User: The target is a bacterial protein annotated as a putative addiction module antidote, and the binder is a nanobody.

Target sequence: MRSSTGRTTKRASAKAKAPATVAHRPQRLAWLAEKPAHAAAYLEAALETGDPGDLMQALRDIADARGGIARLAAETGLNRETLYRTLSKRGNPQLSSLIAILRASGLKLAVEMMQ

Starting nanobody: QLQLVESGGGLVQAGGSLRLSCTASGSTSNMGWFRQGPGKEREFVASILVGGGRTYYVDSVKGRFTISRDNAKNTLYLQMNSLKSEDTAVYYCAASRRRFPLTFDHWGKGTRVTVSS

Backbone model:
Amino acid sequence: MRSSTGRTTKRASAKAKAPATVAHRPQRLAWLAEKPAHAAAYLEAALETGDPGDLMQALRDIADARGGIARLAAETGLNRETLYRTLSKRGNPQLSSLIAILRASGLKLAVEMMQ
Amino acid sequence: QLQLVESGGGLVQAGGSLRLSCTASGSTSNMGWFRQGPGKEREFVASILVGGGRTYYVDSVKGRFTISRDNAKNTLYLQMNSLKSEDTAVYYCAASRRRFPLTFDHWGKGTRVTVSS
């Protein structure tokens, strides 16, 4: 069964909206939910892009794989509106909020030498 | 327009091995394999990022499947060892020029793998 990600656009208008990546998000979330090591690897790869928006996007995906914003709000004590804003591509959390979100996601910050 | 062409599917005996290939018509940042078994939804199998060679696998294939790529040939490989009947599926190559991990927006038509007991 093909998911709702309809990949029928081969001969369809070039104005088809969201890229296929949106349509395949359920498979990404399933992989992230399999175990914590997958979430850690995913976040590490997002950090390596050098774009803070990619980090926020990856955290949002991890949150969605693990009960969503509602669960994260309950565990961090942050309200839902704050978390939606924080976990957007334009989000810029305070460090304390980032640490709380990471801990609620079963993750922690670590520092390594760059070379 | 980025195009992906898979090859290497076929009939193989349980316990056997098969190597899939996927050639992209241009450079990519993310490449991976998905599969869809009979009566099942499409599922992620493995992926690999350009550059560092970072790889990701679904647990059910870890240790049996190896993903790799040859950037000079724009070709993705999936070495499948110790094949089981539950590996029977159509395998789809996926790719994206975007660097964000596990992100795919181009798809091949698939190659069928049948594992017989």
């Amino acid at each position: 069964m093909r998911s709702s990600t309809g990949r029928t656009t081969k001969r369809a208008s070039a104005k088809a909206k969201a890229p296929a990546t949106v349509a395949h998000r359920p498979q990404r979330l399933a992989w992230l939910a399999e175990k914590p090591a997958h979430a850690a690897a995913y976040l590490e790869a997002a950090l390596e892009t050098g774009d803070p928006g990619d980090l926020m996007q990856a955290l949002r995906d991890i949150a969605d794989a693990r009960g969503g914003i509602a669960r994260l709000a309950a565990e961090t004590g942050l309200n839902r509106e704050t978390l939606y804003r924080t976990l957007s591509k334009r989000g810029n959390p305070q460090l304390s909020s980032l640490i709380a979100i990471l801990r609620a996601s079963g993750l922690k910050l670590a520092v390594e030498m760059m070379q | 327009q980025l195009q992906l062409v898979e090859s290497g599917g076929g009939l193989v005996q349980a316990g056997g091995s098969l190597r899939l290939s996927c050639t992209a018509s241009g450079s990519t940042s993310n490449m991976g394999w998905f599969r869809q078994g009979p009566g099942k939804e499409r599922e992620f199998v493995a992926s690999i990022l350009v550059g560092g060679g970072r790889t990701y696998y679904v647990d059910s294939v870890k240790g049996r499947f190896t993903i790799s790529r040859d950037n000079a040939k724009n070709t993705l490989y999936l070495q499948m060892n110790s094949l089981k009947s539950e590996d029977t599926a159509v395998y789809y190559c996926a790719a994206s020029r975007r660097r964000f991990p596990l992100t795919f927006d181009h798809w091949g038509k698939g190659t069928r793998v049948t594992v017989s007991s």

Where do they meet?

Expert: The site is mostly helical, with the target's aromatic W31 and Y42 alongside acidic residues such as E44, E48 and D54. Numbering runs sequentially along each chain, without an antibody scheme. All structures and outcomes here are computed predictions about the interface, not measurements.

User: Would G52S in the nanobody count as an affinity-maturing replacement?

Expert: Yes, predicted affinity rises sharply. In the binder's CDR2 loop, glycine has no steady contact, while serine just grazes the target's E48. The pose also shifts, and binder R99 gains a hydrogen bond to the backbone of E48 and rests against target T49. That repositioning may matter more than serine's own contact. S52 carries forward.

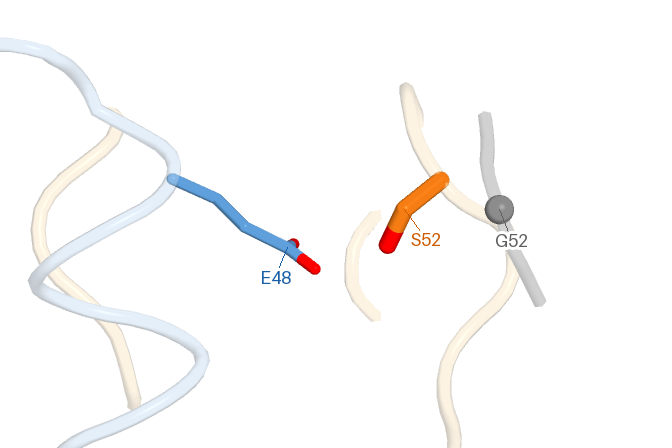
G52S beside target E48, with the old side chain in gray, the new one in orange and target residues in blue. These views use one predicted model apiece and draw its polar contacts as dashes; only those that persist from model to model count as bonds in the text.

User: Would a design with R99D and F100W outcompete the best design so far?

Expert: No, it is predicted to lose badly, and it has no reliable pose. In CDR3, R99 hydrogen-bonds to the target backbone at E48 and T49, and F100 nestles against target Y42, D54, Q57 and A58. Aspartate may be repelled by this acidic region, or tryptophan may be too bulky.

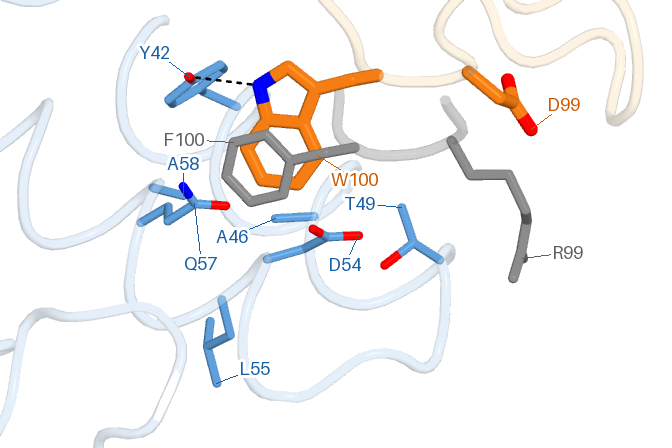
R99D and F100W with target Y42, T49, D54, Q57 and A58.

User: Give me a call on P101R with L102F: keep, cut, or indifferent?

Expert: Cut; predicted binding is far worse. Binder P101 sits against target Y42, A45 and A46, while L102 touches target R28, W31 and Y42 and makes a backbone hydrogen bond to R28. The variant cannot be placed with confidence, perhaps because larger side chains crowd a close fit.

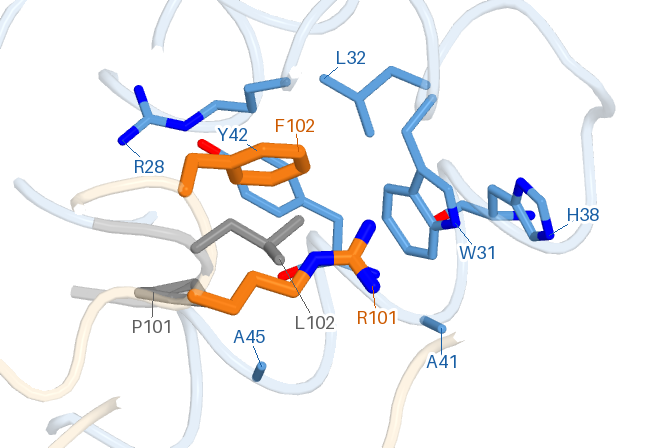
P101R and L102F laid onto the earlier pose, near target R28, W31, Y42 and A45.

User: Would R54K with R98S mature affinity?

Expert: Yes, modelled affinity improves. Lysine keeps arginine's salt bridges to target E44 and E48 but no longer packs against E48. Binder position 98 has no steady contact before or after. The contacts don't explain the gain, and neither replacement can be credited alone. Both join S52 in the best design so far.

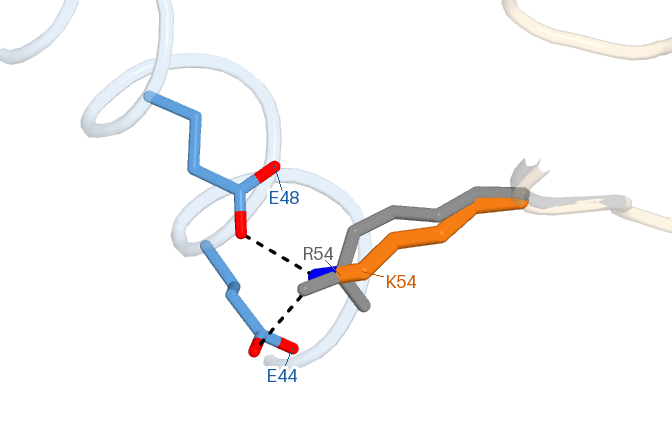
R54K with target E44 and E48.

User: Would F100T win out over that design?

Expert: No, it is expected to lose heavily. The binder's phenylalanine now spans target R28, Y42, D54, Q57 and A58, whereas threonine yields no dependable pose. A small polar side chain probably cannot cover the surface that the ring does.

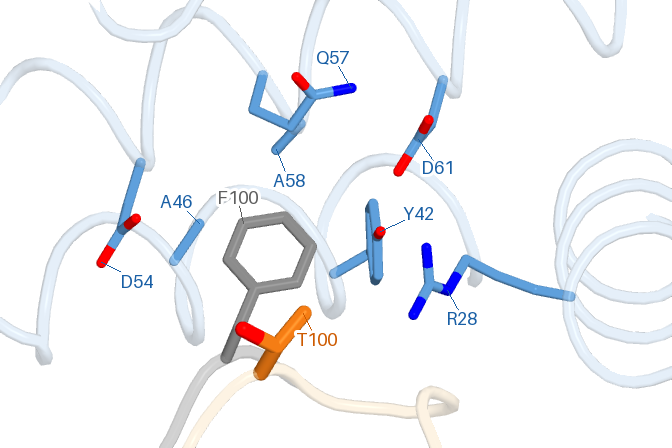
F100T laid onto the earlier pose, among target R28, Y42, D54, Q57 and A58.

User: What is the call on Y56V with F104L?

Expert: Cut; computed binding falls steeply. Binder Y56 lies against target W31 and A41, and F104 meets target H24 through packing and a backbone hydrogen bond. The new contacts are too uncertain to read. Both replacements trade a flat ring for a smaller branched group, so either could loosen the fit.

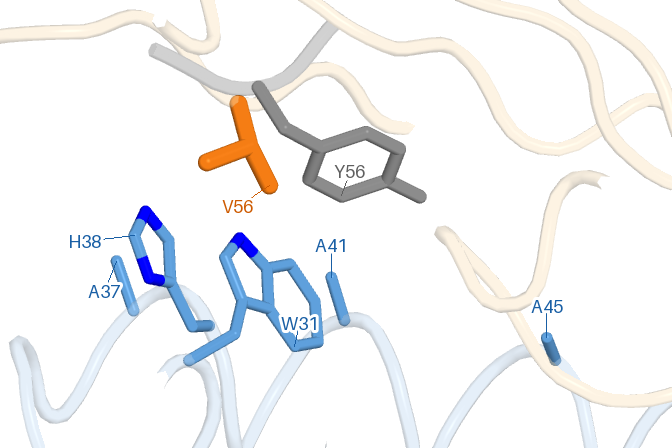
Y56V near target W31, H38 and A41.

User: Is F104T alone an affinity-maturing change?

Expert: No, it severely erodes predicted affinity. Threonine still touches target H24, but the backbone hydrogen bond moves to target A23. Elsewhere, binder F100 and T103 both lose contact with target R28, which suggests that F104 helps hold the neighbouring loop residues in place.

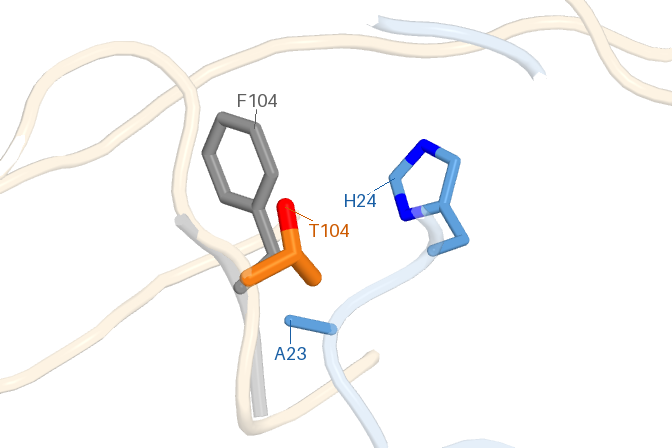
F104T with target A23 and H24.

User: Would Y56F with F100E outcompete the best design so far?

Expert: No, the prediction puts it far behind. Phenylalanine at binder position 56 preserves the contacts with target W31 and A41. Glutamate at 100 gives up the ring's packing and brings a negative charge close to target D54. That makes F100E the likelier cause, though a cost from Y56F cannot be excluded.

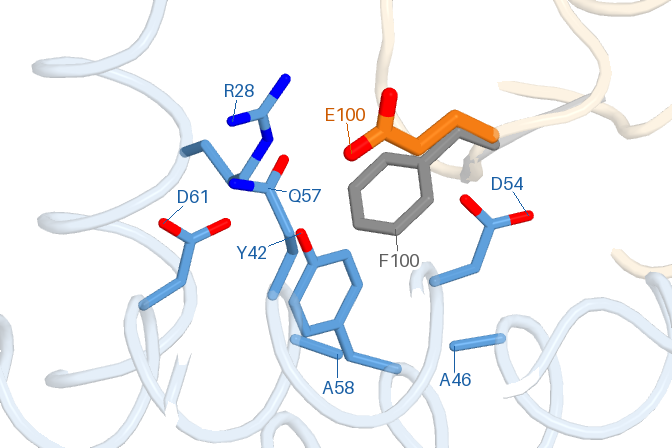
F100E among target R28, Y42, D54 and Q57.

User: Keep or cut F100Y with P101R?

Expert: Cut; modelled binding is much weaker. No trustworthy pose replaces the close fit of binder F100 and P101 around target Y42. Tyrosine adds only a hydroxyl, while arginine puts a long, charged chain where proline meets the target's alanines. Arginine looks more disruptive, but the pair cannot establish that.

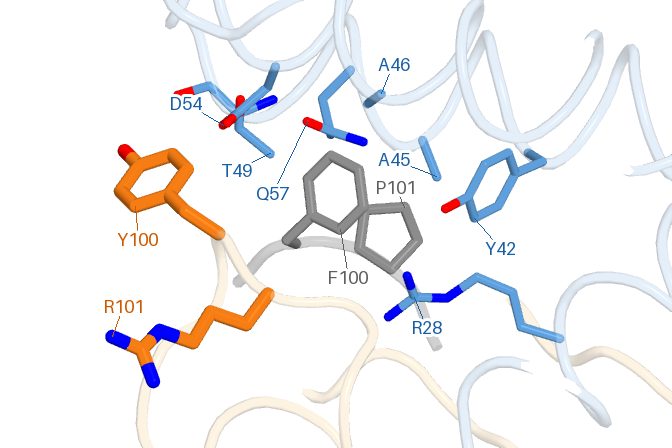
F100Y and P101R laid onto the earlier pose, near target Y42, A45, A46 and D54.

User: Does P101S with T103I mature affinity?

Expert: No, expected affinity drops greatly, and the pose is unresolved. Serine is more flexible and polar than the proline resting on target Y42, A45 and A46. Isoleucine lacks the hydroxyl with which binder T103 can hydrogen-bond to target R28. Either difference could matter.

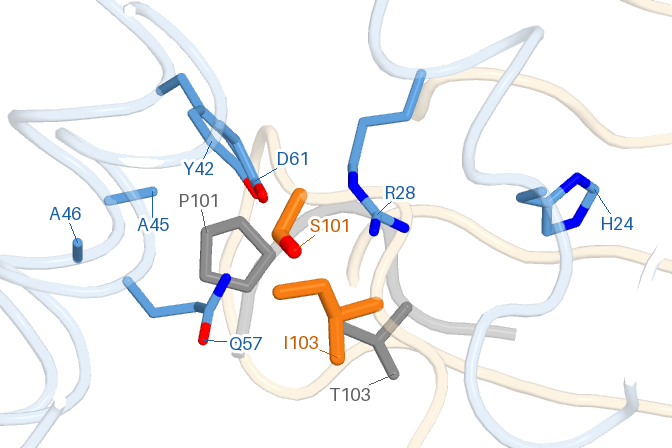
P101S and T103I with target R28, Y42, A45 and A46.

User: Would L102M with T103Q beat the best design so far to the target?

Expert: No, it is predicted to lose, though not drastically. Methionine retains leucine's contacts with target R28, W31 and Y42, including the backbone hydrogen bond. Glutamine only brushes target H24 and R28, giving up threonine's hydrogen bond, and binder F100 also parts from R28. A looser hold on that arginine may explain the decline.

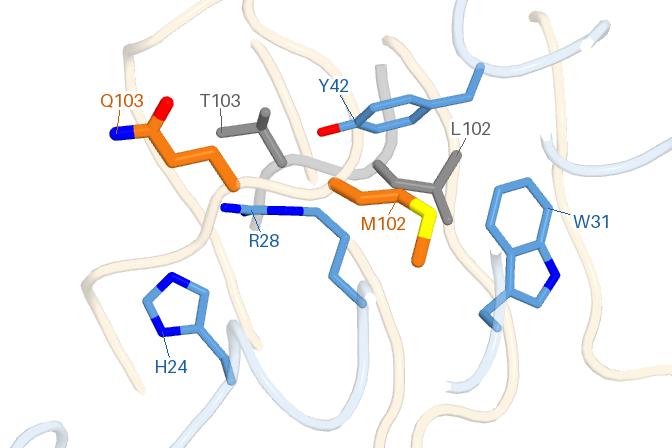
L102M and T103Q with target H24, R28, W31 and Y42.

User: How would you call F100H with P101M?

Expert: Cut; predicted binding worsens greatly, with no clear placement for the variant. The original pair covers the target from Y42 and A45 across to A58. Histidine is more polar than phenylalanine, and methionine lacks proline's backbone constraint, so packing or loop shape may suffer.

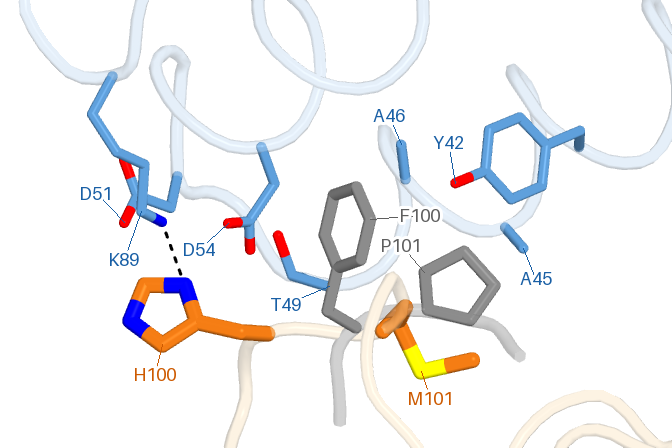
F100H and P101M near target Y42, A45, A46 and D54.

User: Would P101H with T103Q be considered affinity-maturing?

Expert: No, computed affinity is far lower. Proline's fit against target Y42, A45 and A46 and threonine's bond to target R28 give way to an uncertain pose. The earlier design containing T103Q loses less, hinting that histidine adds harm, although that design also carries L102M.

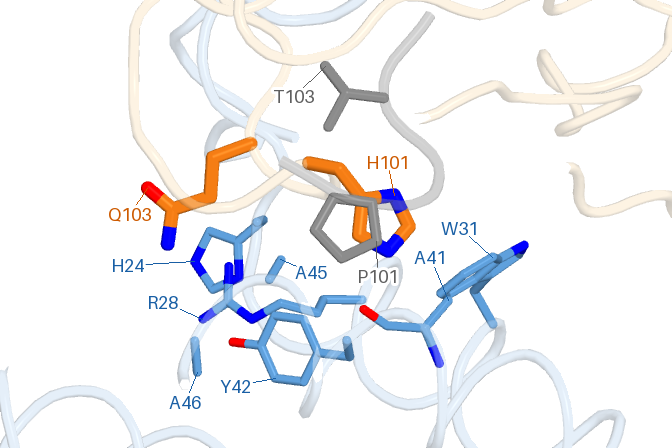
P101H and T103Q with target R28, Y42, A45 and A46.

User: Would K54N outcompete the best design so far?

Expert: Plausibly not; they are predicted to be evenly matched. Lysine's salt bridges to target E44 and E48 disappear, and asparagine only skims E48. Those bridges apparently add little, perhaps because pairing charges means giving up favorable contact with water. K54 stays.

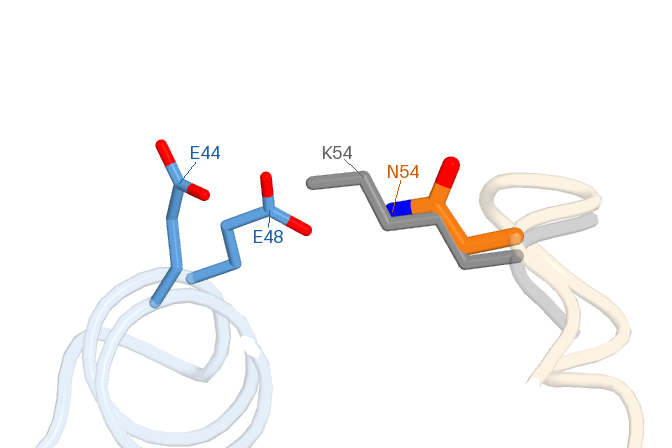
K54N with target E44 and E48.

User: F100L with T103P: keep, cut, or indifferent?

Expert: Cut; binding is expected to be much worse, and no convincing pose emerges. Leucine is hydrophobic but lacks the flat ring that lies against target Y42 and its neighbours. Proline cannot supply threonine's hydroxyl to target R28 and may bend the loop.

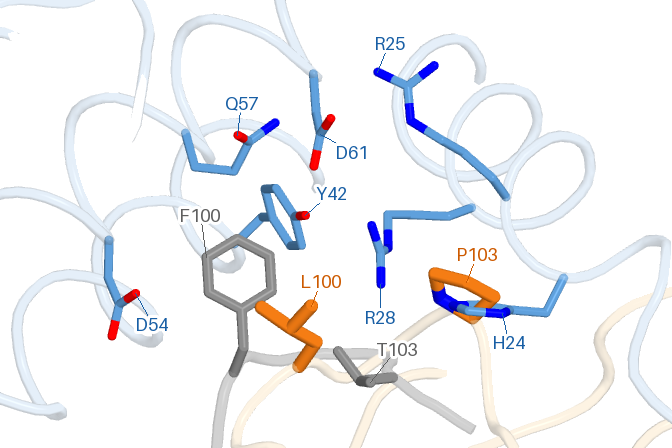
F100L and T103P laid onto the earlier pose, near target R28, Y42, D54 and Q57.

User: Would P101Y with D105Q mature affinity?

Expert: No, modelled affinity falls a long way, and the variant's position is uncertain. Binder D105 has no steady contact in the best design so far, whereas P101 fits against target Y42, A45 and A46. Bulky tyrosine is therefore the stronger suspect, although D105 could support the loop indirectly.

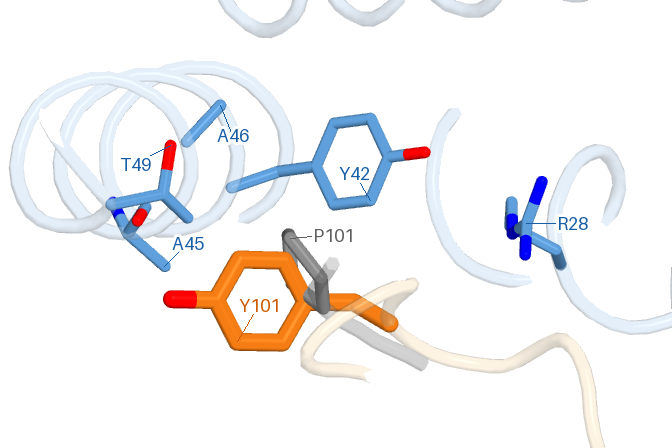
P101Y laid onto the earlier pose, beside target Y42, A45 and A46.

User: Would F104Y prevail over the best design so far?

Expert: No, it is predicted to lose by a wide margin. Phenylalanine lies against target H24 and bonds to it through the backbone, but tyrosine gives no credible pose. There may be no room or partner for the added hydroxyl, though the contacts cannot confirm this.

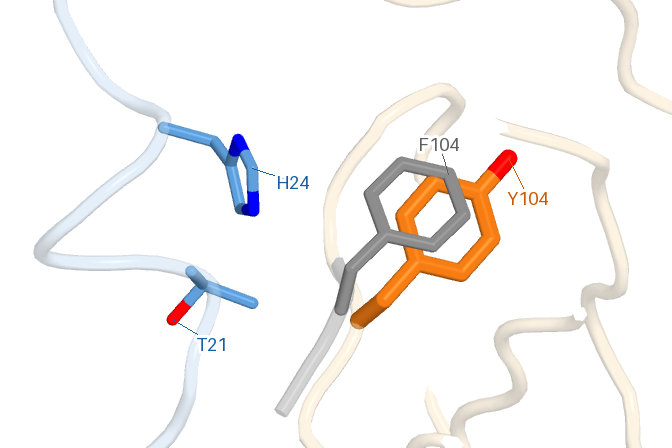
F104Y with target T21 and H24.

User: Which design is best overall?

Expert: The one carrying G52S, R54K and R98S. It is predicted to bind far better than the start, with a confidently modelled interface.

Final nanobody: QLQLVESGGGLVQAGGSLRLSCTASGSTSNMGWFRQGPGKEREFVASILVGSGKTYYVDSVKGRFTISRDNAKNTLYLQMNSLKSEDTAVYYCAASRSRFPLTFDHWGKGTRVTVSS

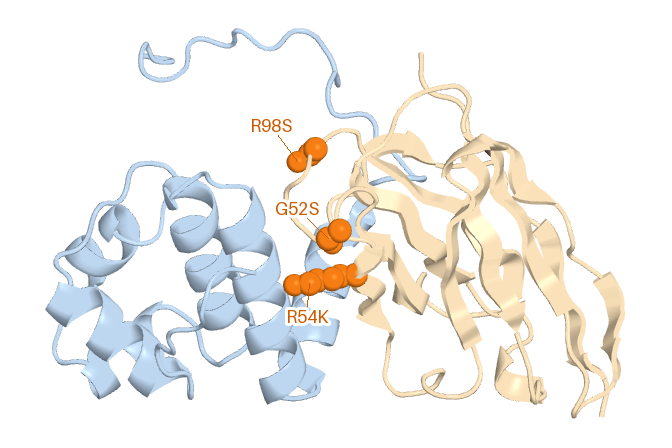
The whole final complex, with the target in pale blue, the binder in pale orange and side chains that differ from the start as orange spheres.

User: What does this target want from a binder?

Expert: The predictions favor a closely fitting, largely hydrophobic CDR3. That means phenylalanine at 100 against target Y42, Q57 and A58, compact proline at 101 against A45 and A46, leucine at 102 beside W31, threonine at 103 bonding to R28, and phenylalanine at 104 on H24. Single replacements support the two phenylalanines, while evidence for the others comes from pairs.

Nearby, they favor serine at binder position 52, with R99 reaching target T49. Binder F44 and Y56 supply aromatic packing on target W31, and position 54 does about equally well with lysine or asparagine.

They disfavor a small polar or acidic residue at 100, and either threonine or tyrosine at 104. Designs that replace P101 or give up T103's hydrogen bond are also predicted to bind less well.